# A nanobody against a bacterial DUF2442 protein

A tyrosine sits in a glycine-rich loop of our target, a bacterial DUF2442 domain-containing protein. Nearby are strands carrying an isoleucine, a histidine and a run of acidic residues. Every structure and binding outcome here comes from computation, not measurement.

Target sequence: MGILAAAADERVADVRFDEDRLIVDLMDGRTIAVPLAWYPRLFEATPAQRAHWEKIGAGYGIHWPDIDEDLSTEGLLRGAPAPRVKAA

Starting nanobody: QVQLVESGGGLAQAGGSLRLSCAASGRTSSLKAMAWFRQPPGKEREFVAAGLTSRPTTYYADSVKGRFTISRDNAKNTVYLQMNSLKPEDTAVYYCAAGDRRAMADEDDVDYWGQGTQVTVSS

Predicted complex (target, then binder):
Amino acid sequence: MGILAAAADERVADVRFDEDRLIVDLMDGRTIAVPLAWYPRLFEATPAQRAHWEKIGAGYGIHWPDIDEDLSTEGLLRGAPAPRVKAA
Amino acid sequence: QVQLVESGGGLAQAGGSLRLSCAASGRTSSLKAMAWFRQPPGKEREFVAAGLTSRPTTYYADSVKGRFTISRDNAKNTVYLQMNSLKPEDTAVYYCAAGDRRAMADEDDVDYWGQGTQVTVSS
Repeated sequence: MGILAAAADERVADVRFDEDRLIVDLMDGRTIAVPLAWYPRLFEATPAQRAHWEKIGAGYGIHWPDIDEDLSTEGLLRGAPAPRVKAA
Repeated sequence: QVQLVESGGGLAQAGGSLRLSCAASGRTSSLKAMAWFRQPPGKEREFVAAGLTSRPTTYYADSVKGRFTISRDNAKNTVYLQMNSLKPEDTAVYYCAAGDRRAMADEDDVDYWGQGTQVTVSS
């Protein structure tokens, strides 16, 4: 039996970093990786500051108290602006 | 201490709209987040939406994204929940919540609760 995918669940399960990326695991099994350079406060933070995060907004957000940074999982998933619909 | 008072509940038809308000009073300068929770009949209370007091960041439960909008008026220490495209499953007692911490990860992070306002959506 393969892994049965749950319905979408965009709440944070874990937050990790590699050398140049922020990596967020979601409760539904997806993983989002974004460049740290997109988030200057995280980019300039120490490893200890990056590791000191907490869930906010019922798990739909991440807060880093030491650097006063807040991200939402919705914002991470949308990374780029939503596609524009050309005016009629 | 902080007191929260909800208003704006009532009856709506499916597809309709309601706007809830929650006014905060007392030592409100310490509040970091305000939120809405709801308790459907016979179910556990669940998160709906939250907003931070210091920035425009908002969070929504998956079930309400695109239909509900939380907003805040800092001058009035009031948070609003605009509920559009209402469904019968939105029927619940809606609670305003606030905290001195941004976490609001679940009910255990809530420092202050309102008394609740009933929203009933008929099909």

Numbering is sequential along each chain, with no antibody scheme. Mutations are always in the binder, and each step is built on and compared with the best design so far.

## CDR2 and the acidic strand

Step 1 makes R55→Y and A103→G. In CDR2, R55 forms salt bridges with target D68 and D70; in CDR3, A103 has a backbone hydrogen bond to target G57. With both applied, predicted binding is reduced. No reliable placement emerges, and the lost positive charge is a plausible cause.

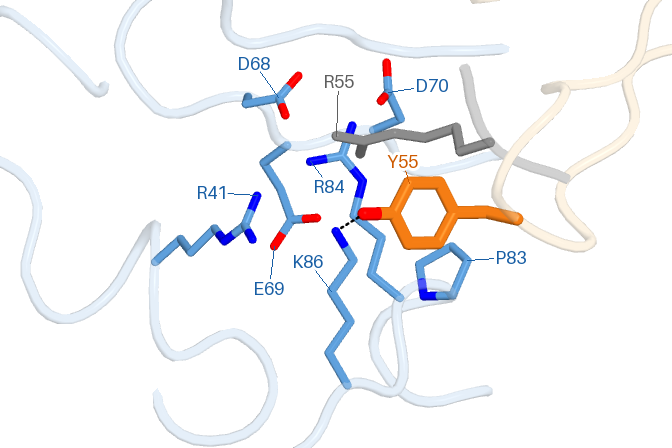
R55→Y near target R41, D68 and D70, with the old side chain gray, the new one orange and target residues blue. Throughout, dashed lines are the polar contacts of just the one model drawn; the discussion ignores those that don't recur across predictions.

Step 2 makes Y59→M and R102→K. CDR2's Y59 rests on target I56, G57, Y60, G61 and S72, while CDR3's R102 contacts target H63 and pairs with D68 and D70. With these installed, the binder is predicted to be far superior, and both carry forward. M59 gives up target S72. K102 keeps both salt bridges and packs against target D70, so lysine may fit better, though the credit cannot be divided.

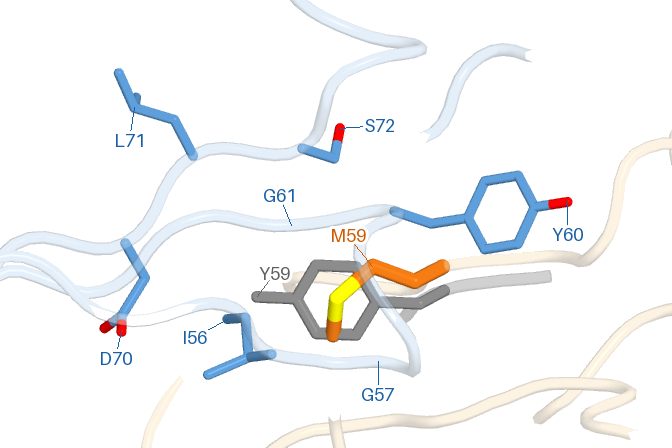
Y59→M beside target I56, G57, Y60 and S72.

Step 3 makes L52→F and A103→P. CDR2's L52 lies against target I56 and D70, and A103 now touches target E54. Swapped into the best design so far, the pair impairs predicted binding. P103 adds target I56, but F52 leaves D70 and binder R55 loses two salt bridges. The new rings may displace the charge pairing.

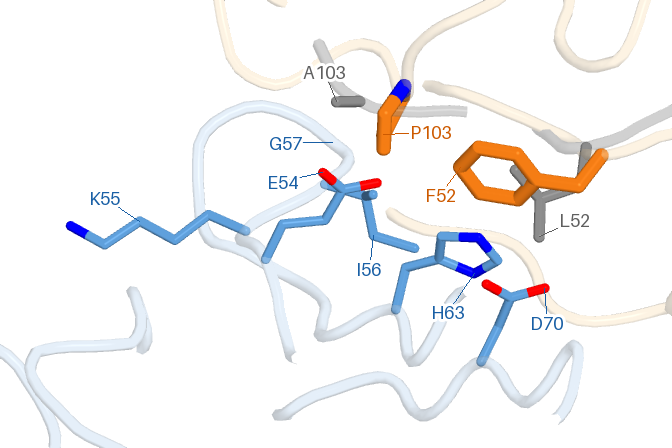
L52→F and A103→P near target E54, I56 and D70.

Step 4 makes T57→G and D111→E. Binder T57 only grazes target D70 and S72, and D111 has no lasting contact. With these applied, expected binding falls sharply. The docking becomes uncertain, which such sparse contacts do not explain.

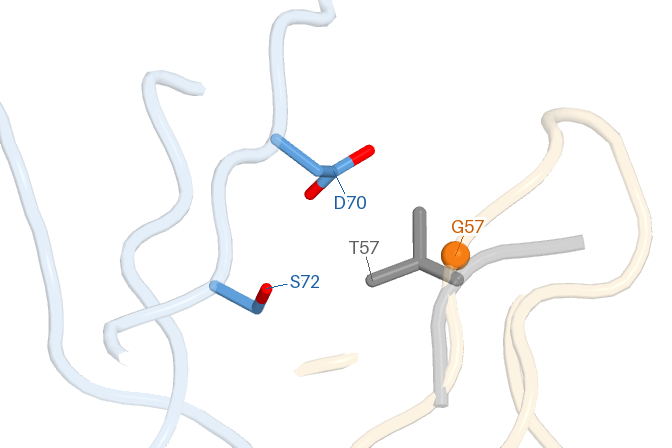
T57→G near target D70 and S72.

Step 5 makes R55→L, A103→G and A105→L. Binder R55 pairs with target D68, E69 and D70, A103 touches target E54, and A105 touches target K55. The resulting binder is predicted to be far inferior. L55 still meets target D70 but cannot form salt bridges, and G103 and L105 only brush the surface. Charge and packing losses probably both matter.

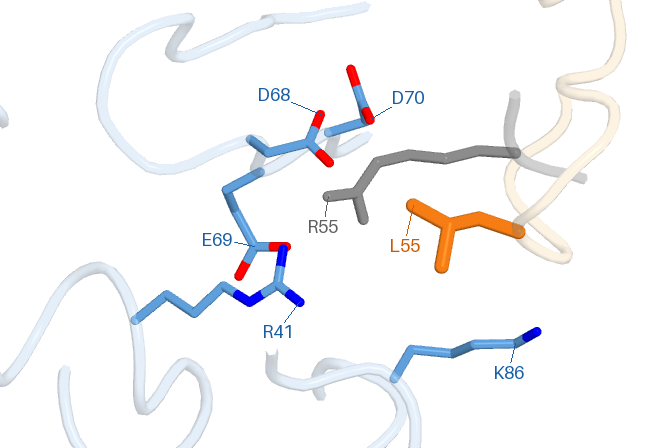
R55→L beside target D68, E69 and D70.

Step 6 makes R55→I and A103→F, again replacing the partners of the target's acidic run and E54. These changes greatly impair modelled binding. No trustworthy complex forms, consistent with a need for charge at binder position 55, although F103 could also be responsible.

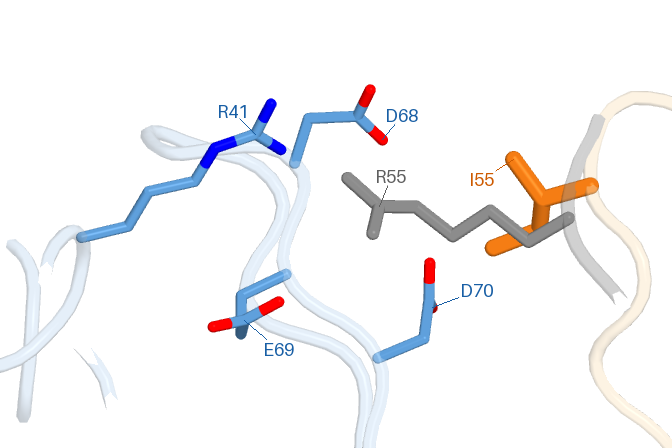
R55→I near target R41, D68, E69 and D70.

Step 7 makes R55→K and M104→F. Binder R55 holds the acidic run, and M104 has a backbone hydrogen bond to target A58. With both applied, predicted binding is enhanced, and both are kept. Binder K55 retains the bridges to target D68 and D70, though not E69. F104 packs on target I56 and adds backbone bonds to target K55 and G57, suggesting that its ring seats CDR3 more closely.

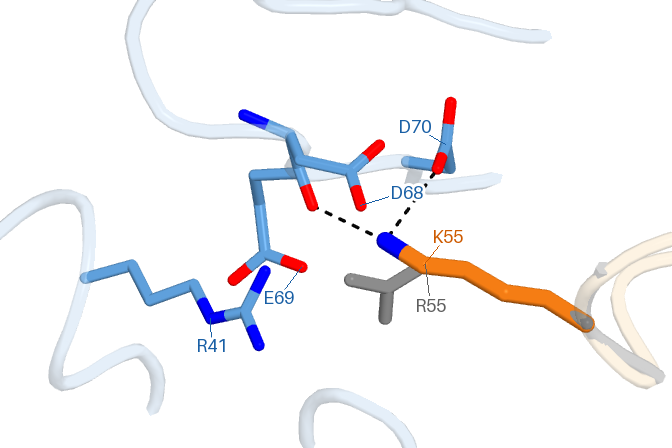
R55→K beside target D68, E69 and D70.

## CDR3 and the glycine-rich loop

Step 8 makes M59→Y and D108→S. Binder M59 covers target I56, G57, Y60 and G61, while D108 has no steady partner. With these installed, the binder is expected to prove inferior. Y59 regains target S72, but F104 loses target K55 and I56, and A105 also leaves target K55. That looser CDR3 may outweigh the gain.

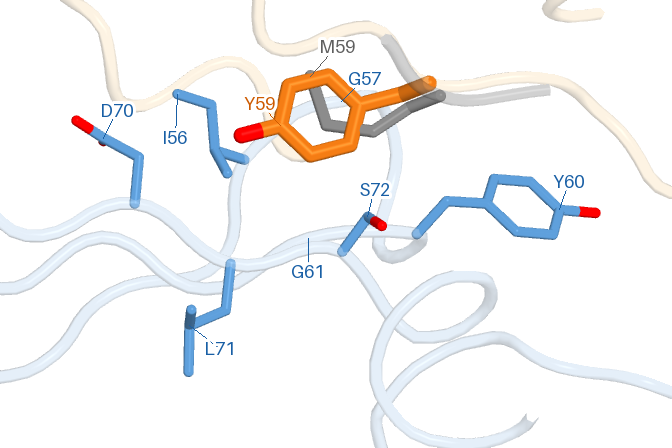
M59→Y beside target I56, Y60 and S72.

Step 9 repeats M59→Y and D108→S and adds G99→L, at a CDR3 position with no stable target contact. Swapped in together, they leave predicted binding about the same, so none is kept. Binder K102 gains target I56, and F104 packs on target G57 and A58 while losing its backbone bond to G57. Only L99 differs from step 8, so it appears to help indirectly, perhaps by shaping CDR3.

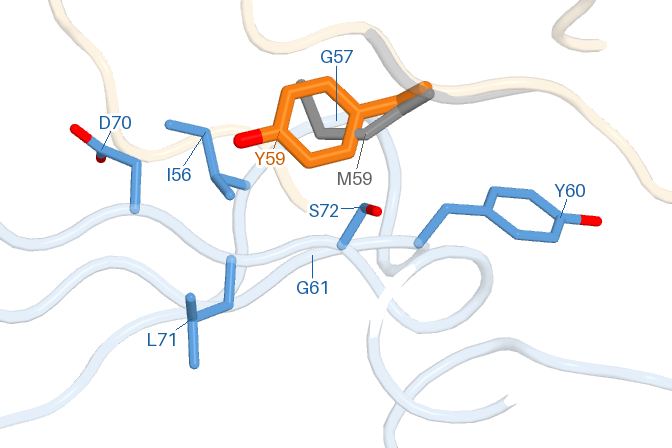
M59→Y near target G57, Y60 and G61.

Step 10 makes R101→S and F104→M. Binder R101 has no regular contact, whereas F104 packs on target I56 and bonds to the backbone of target K55, G57 and A58. With these applied, predicted binding is reduced. M104 keeps only the A58 bond, supporting a role for the ring.

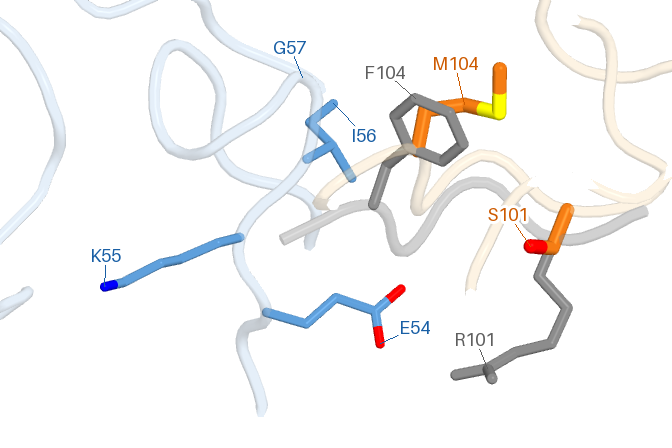
R101→S and F104→M near target K55, I56 and G57.

Step 11 makes T58→A and K102→R. Binder T58 skims target S72; K102 packs on target H63 and D70 and pairs with D68 and D70. This binder is predicted to be inferior. R102 keeps the salt bridges but not the D70 packing, and binder L52 and F104 both leave target I56. Arginine's broader tip may crowd the site.

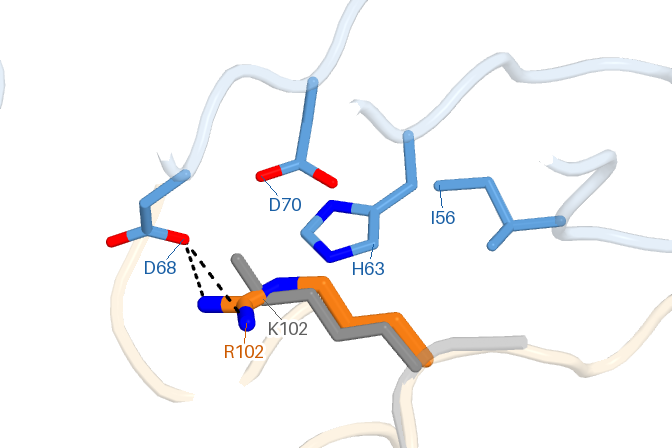
K102→R beside target H63, D68 and D70.

Step 12 makes K55→Q and F104→Y. Binder K55 bridges target D68 and D70, and F104 lies along target residues 55 to 58. The swap impairs computed binding. Neutral Q55 offers only a hydrogen bond to target D70, and Y104 loses target K55 and I56 despite its ring. Either loss could account for the decline.

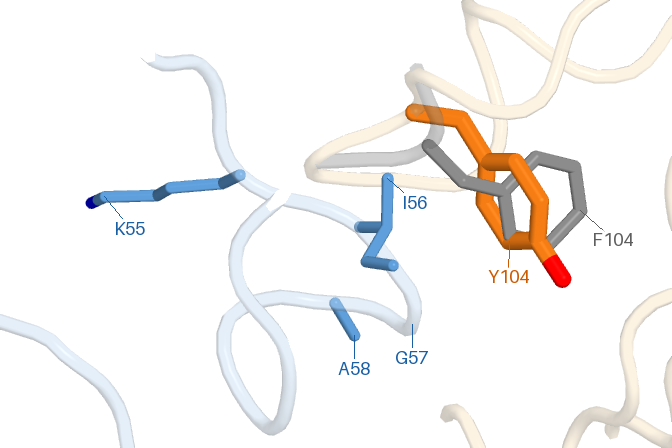
F104→Y beside target K55, I56, G57 and A58.

Step 13 makes P56→R, at a binder position without persistent contact, and F104→L, replacing the ring on target I56. With both applied, predicted binding is greatly reduced. L104 loses target K55 and I56, and binder K102 loses H63 and its D68 bridge. Leucine may fill the space poorly, or removing proline may loosen CDR2.

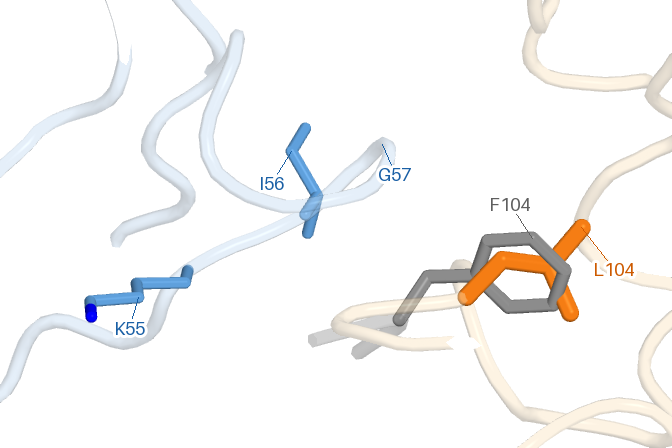
F104→L near target K55, I56 and G57.

## The surface around target I56

Step 14 makes M59→Y and E107→S. Binder M59 sits on target I56 and the adjoining loop, while E107 has no consistent partner. With these installed, the binder is expected to be inferior. Y59 reaches target S72, but binder L52 and F104 come off I56. As in step 8, tyrosine without L99 seems to unsettle CDR3.

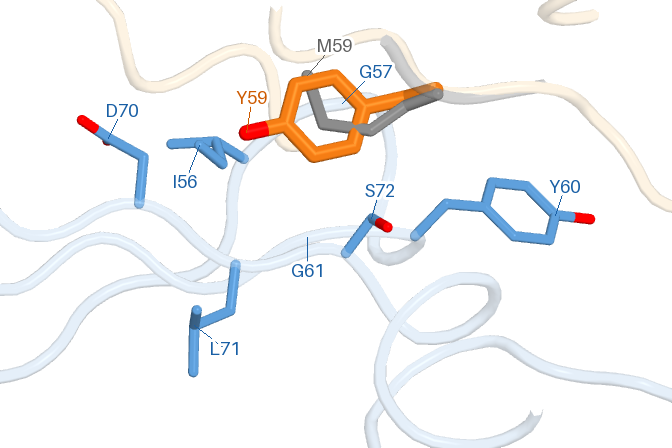
M59→Y near target I56, G57 and S72.

Step 15 makes A33→V, M59→Y and G99→L. Of the old binder residues, only M59 holds the target, at I56 and the loop; A33 is in CDR1. Swapped in, the trio boosts predicted binding and carries forward. Y59 adds target S72, and binder K102 and F104 shift as in step 9. V33 and L99 stay off the target and may support the loops internally. The edge over step 9 could come from V33 or from keeping D108.

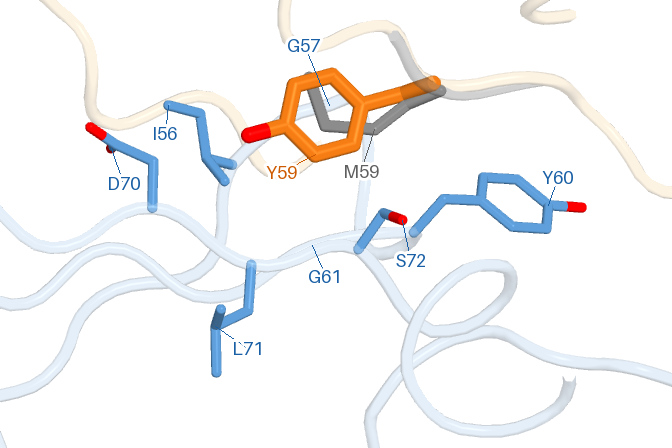
M59→Y beside target I56, Y60, G61 and S72.

Step 16 makes Y59→V and K102→T. Binder Y59 spans the target loop, I56 and S72, while K102 contacts target I56, H63, D68 and D70. With these applied, expected binding drops steeply. V59 loses target I56 and G61, and T102 keeps only H63. Both are probably too short, and threonine also lacks the charge.

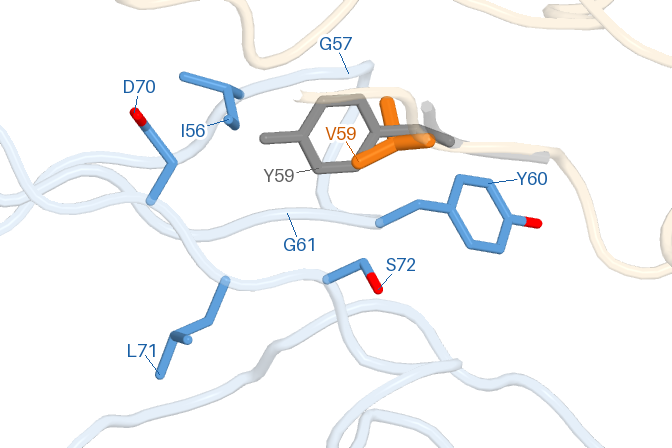
Y59→V near target I56, Y60 and G61.

Step 17 makes L52→P and Y59→L. Binder L52 touches target I56 and D70, and Y59 covers the adjoining loop. The binder is predicted to prove far inferior. L59 keeps tyrosine's partners, but P52 loses both of leucine's, and binder K55 loses its bridge to target D70. Proline distorting CDR2 is a likely explanation.

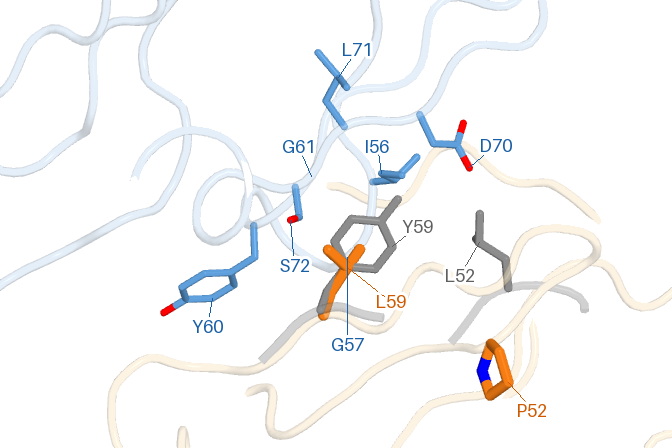
L52→P and Y59→L near target I56, Y60 and D70.

Step 18 makes K55→R, T58→Y and K102→R. Both binder lysines pair with target D68 and D70, and T58 lightly touches target S72. These changes strongly impair modelled binding. The arginines keep the salt bridges but neither packs on target D70, binder L52 and R102 lose target I56, and Y58 finds no partner. Shape seems to matter alongside charge.

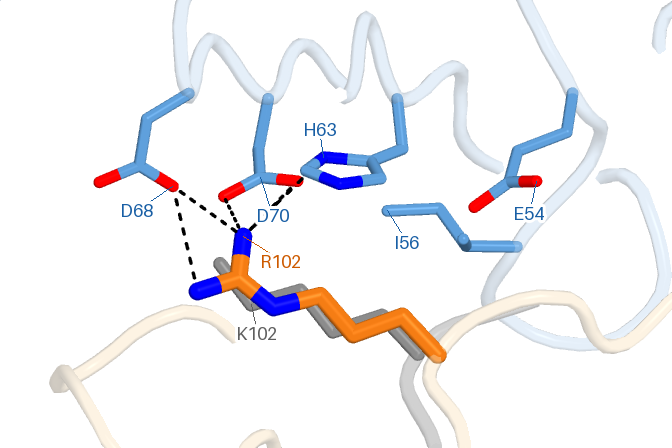
K102→R near target I56, H63, D68 and D70.

## What this target wants

The best design overall comes from step 15. It carries A33→V, R55→K, G99→L, R102→K and M104→F, with Y59 restored. Its modelled interface is confident, and it is predicted to bind far better than the start.

Final sequence: QVQLVESGGGLAQAGGSLRLSCAASGRTSSLKVMAWFRQPPGKEREFVAAGLTSKPTTYYADSVKGRFTISRDNAKNTVYLQMNSLKPEDTAVYYCAALDRKAFADEDDVDYWGQGTQVTVSS

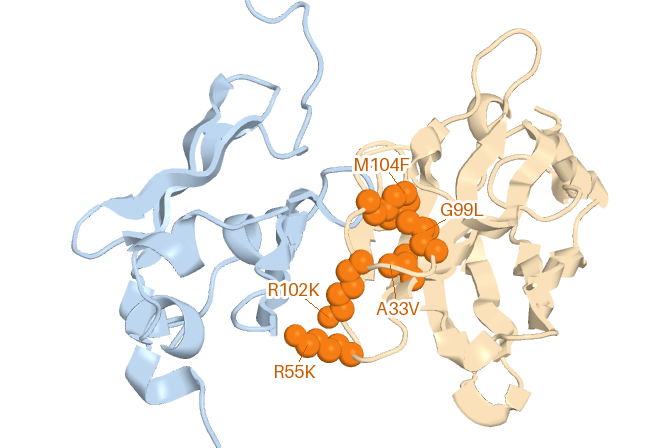
The final complex, with the target pale blue, the binder pale orange and side chains that differ from the start as orange spheres.

The predictions favor positive charges at binder positions 55 and 102, preferably lysines, facing target D68 and D70. They also favor nonpolar packing around target I56 and its loop: leucine at binder 52, phenylalanine at 104, and either methionine at 59 or tyrosine accompanied by V33 and L99. In the untested framework, F47, A61 and D62 meet target Y60, and K65 pairs with target E10.

Most mutations came in groups, so individual preferences remain inferences. The predictions argue against neutral residues at binder 55 or 102, phenylalanine or proline at 52, valine or leucine at 59, and replacing A103 or F104. They also counsel care at binder 56 to 58, where every set of changes fared worse despite little direct contact.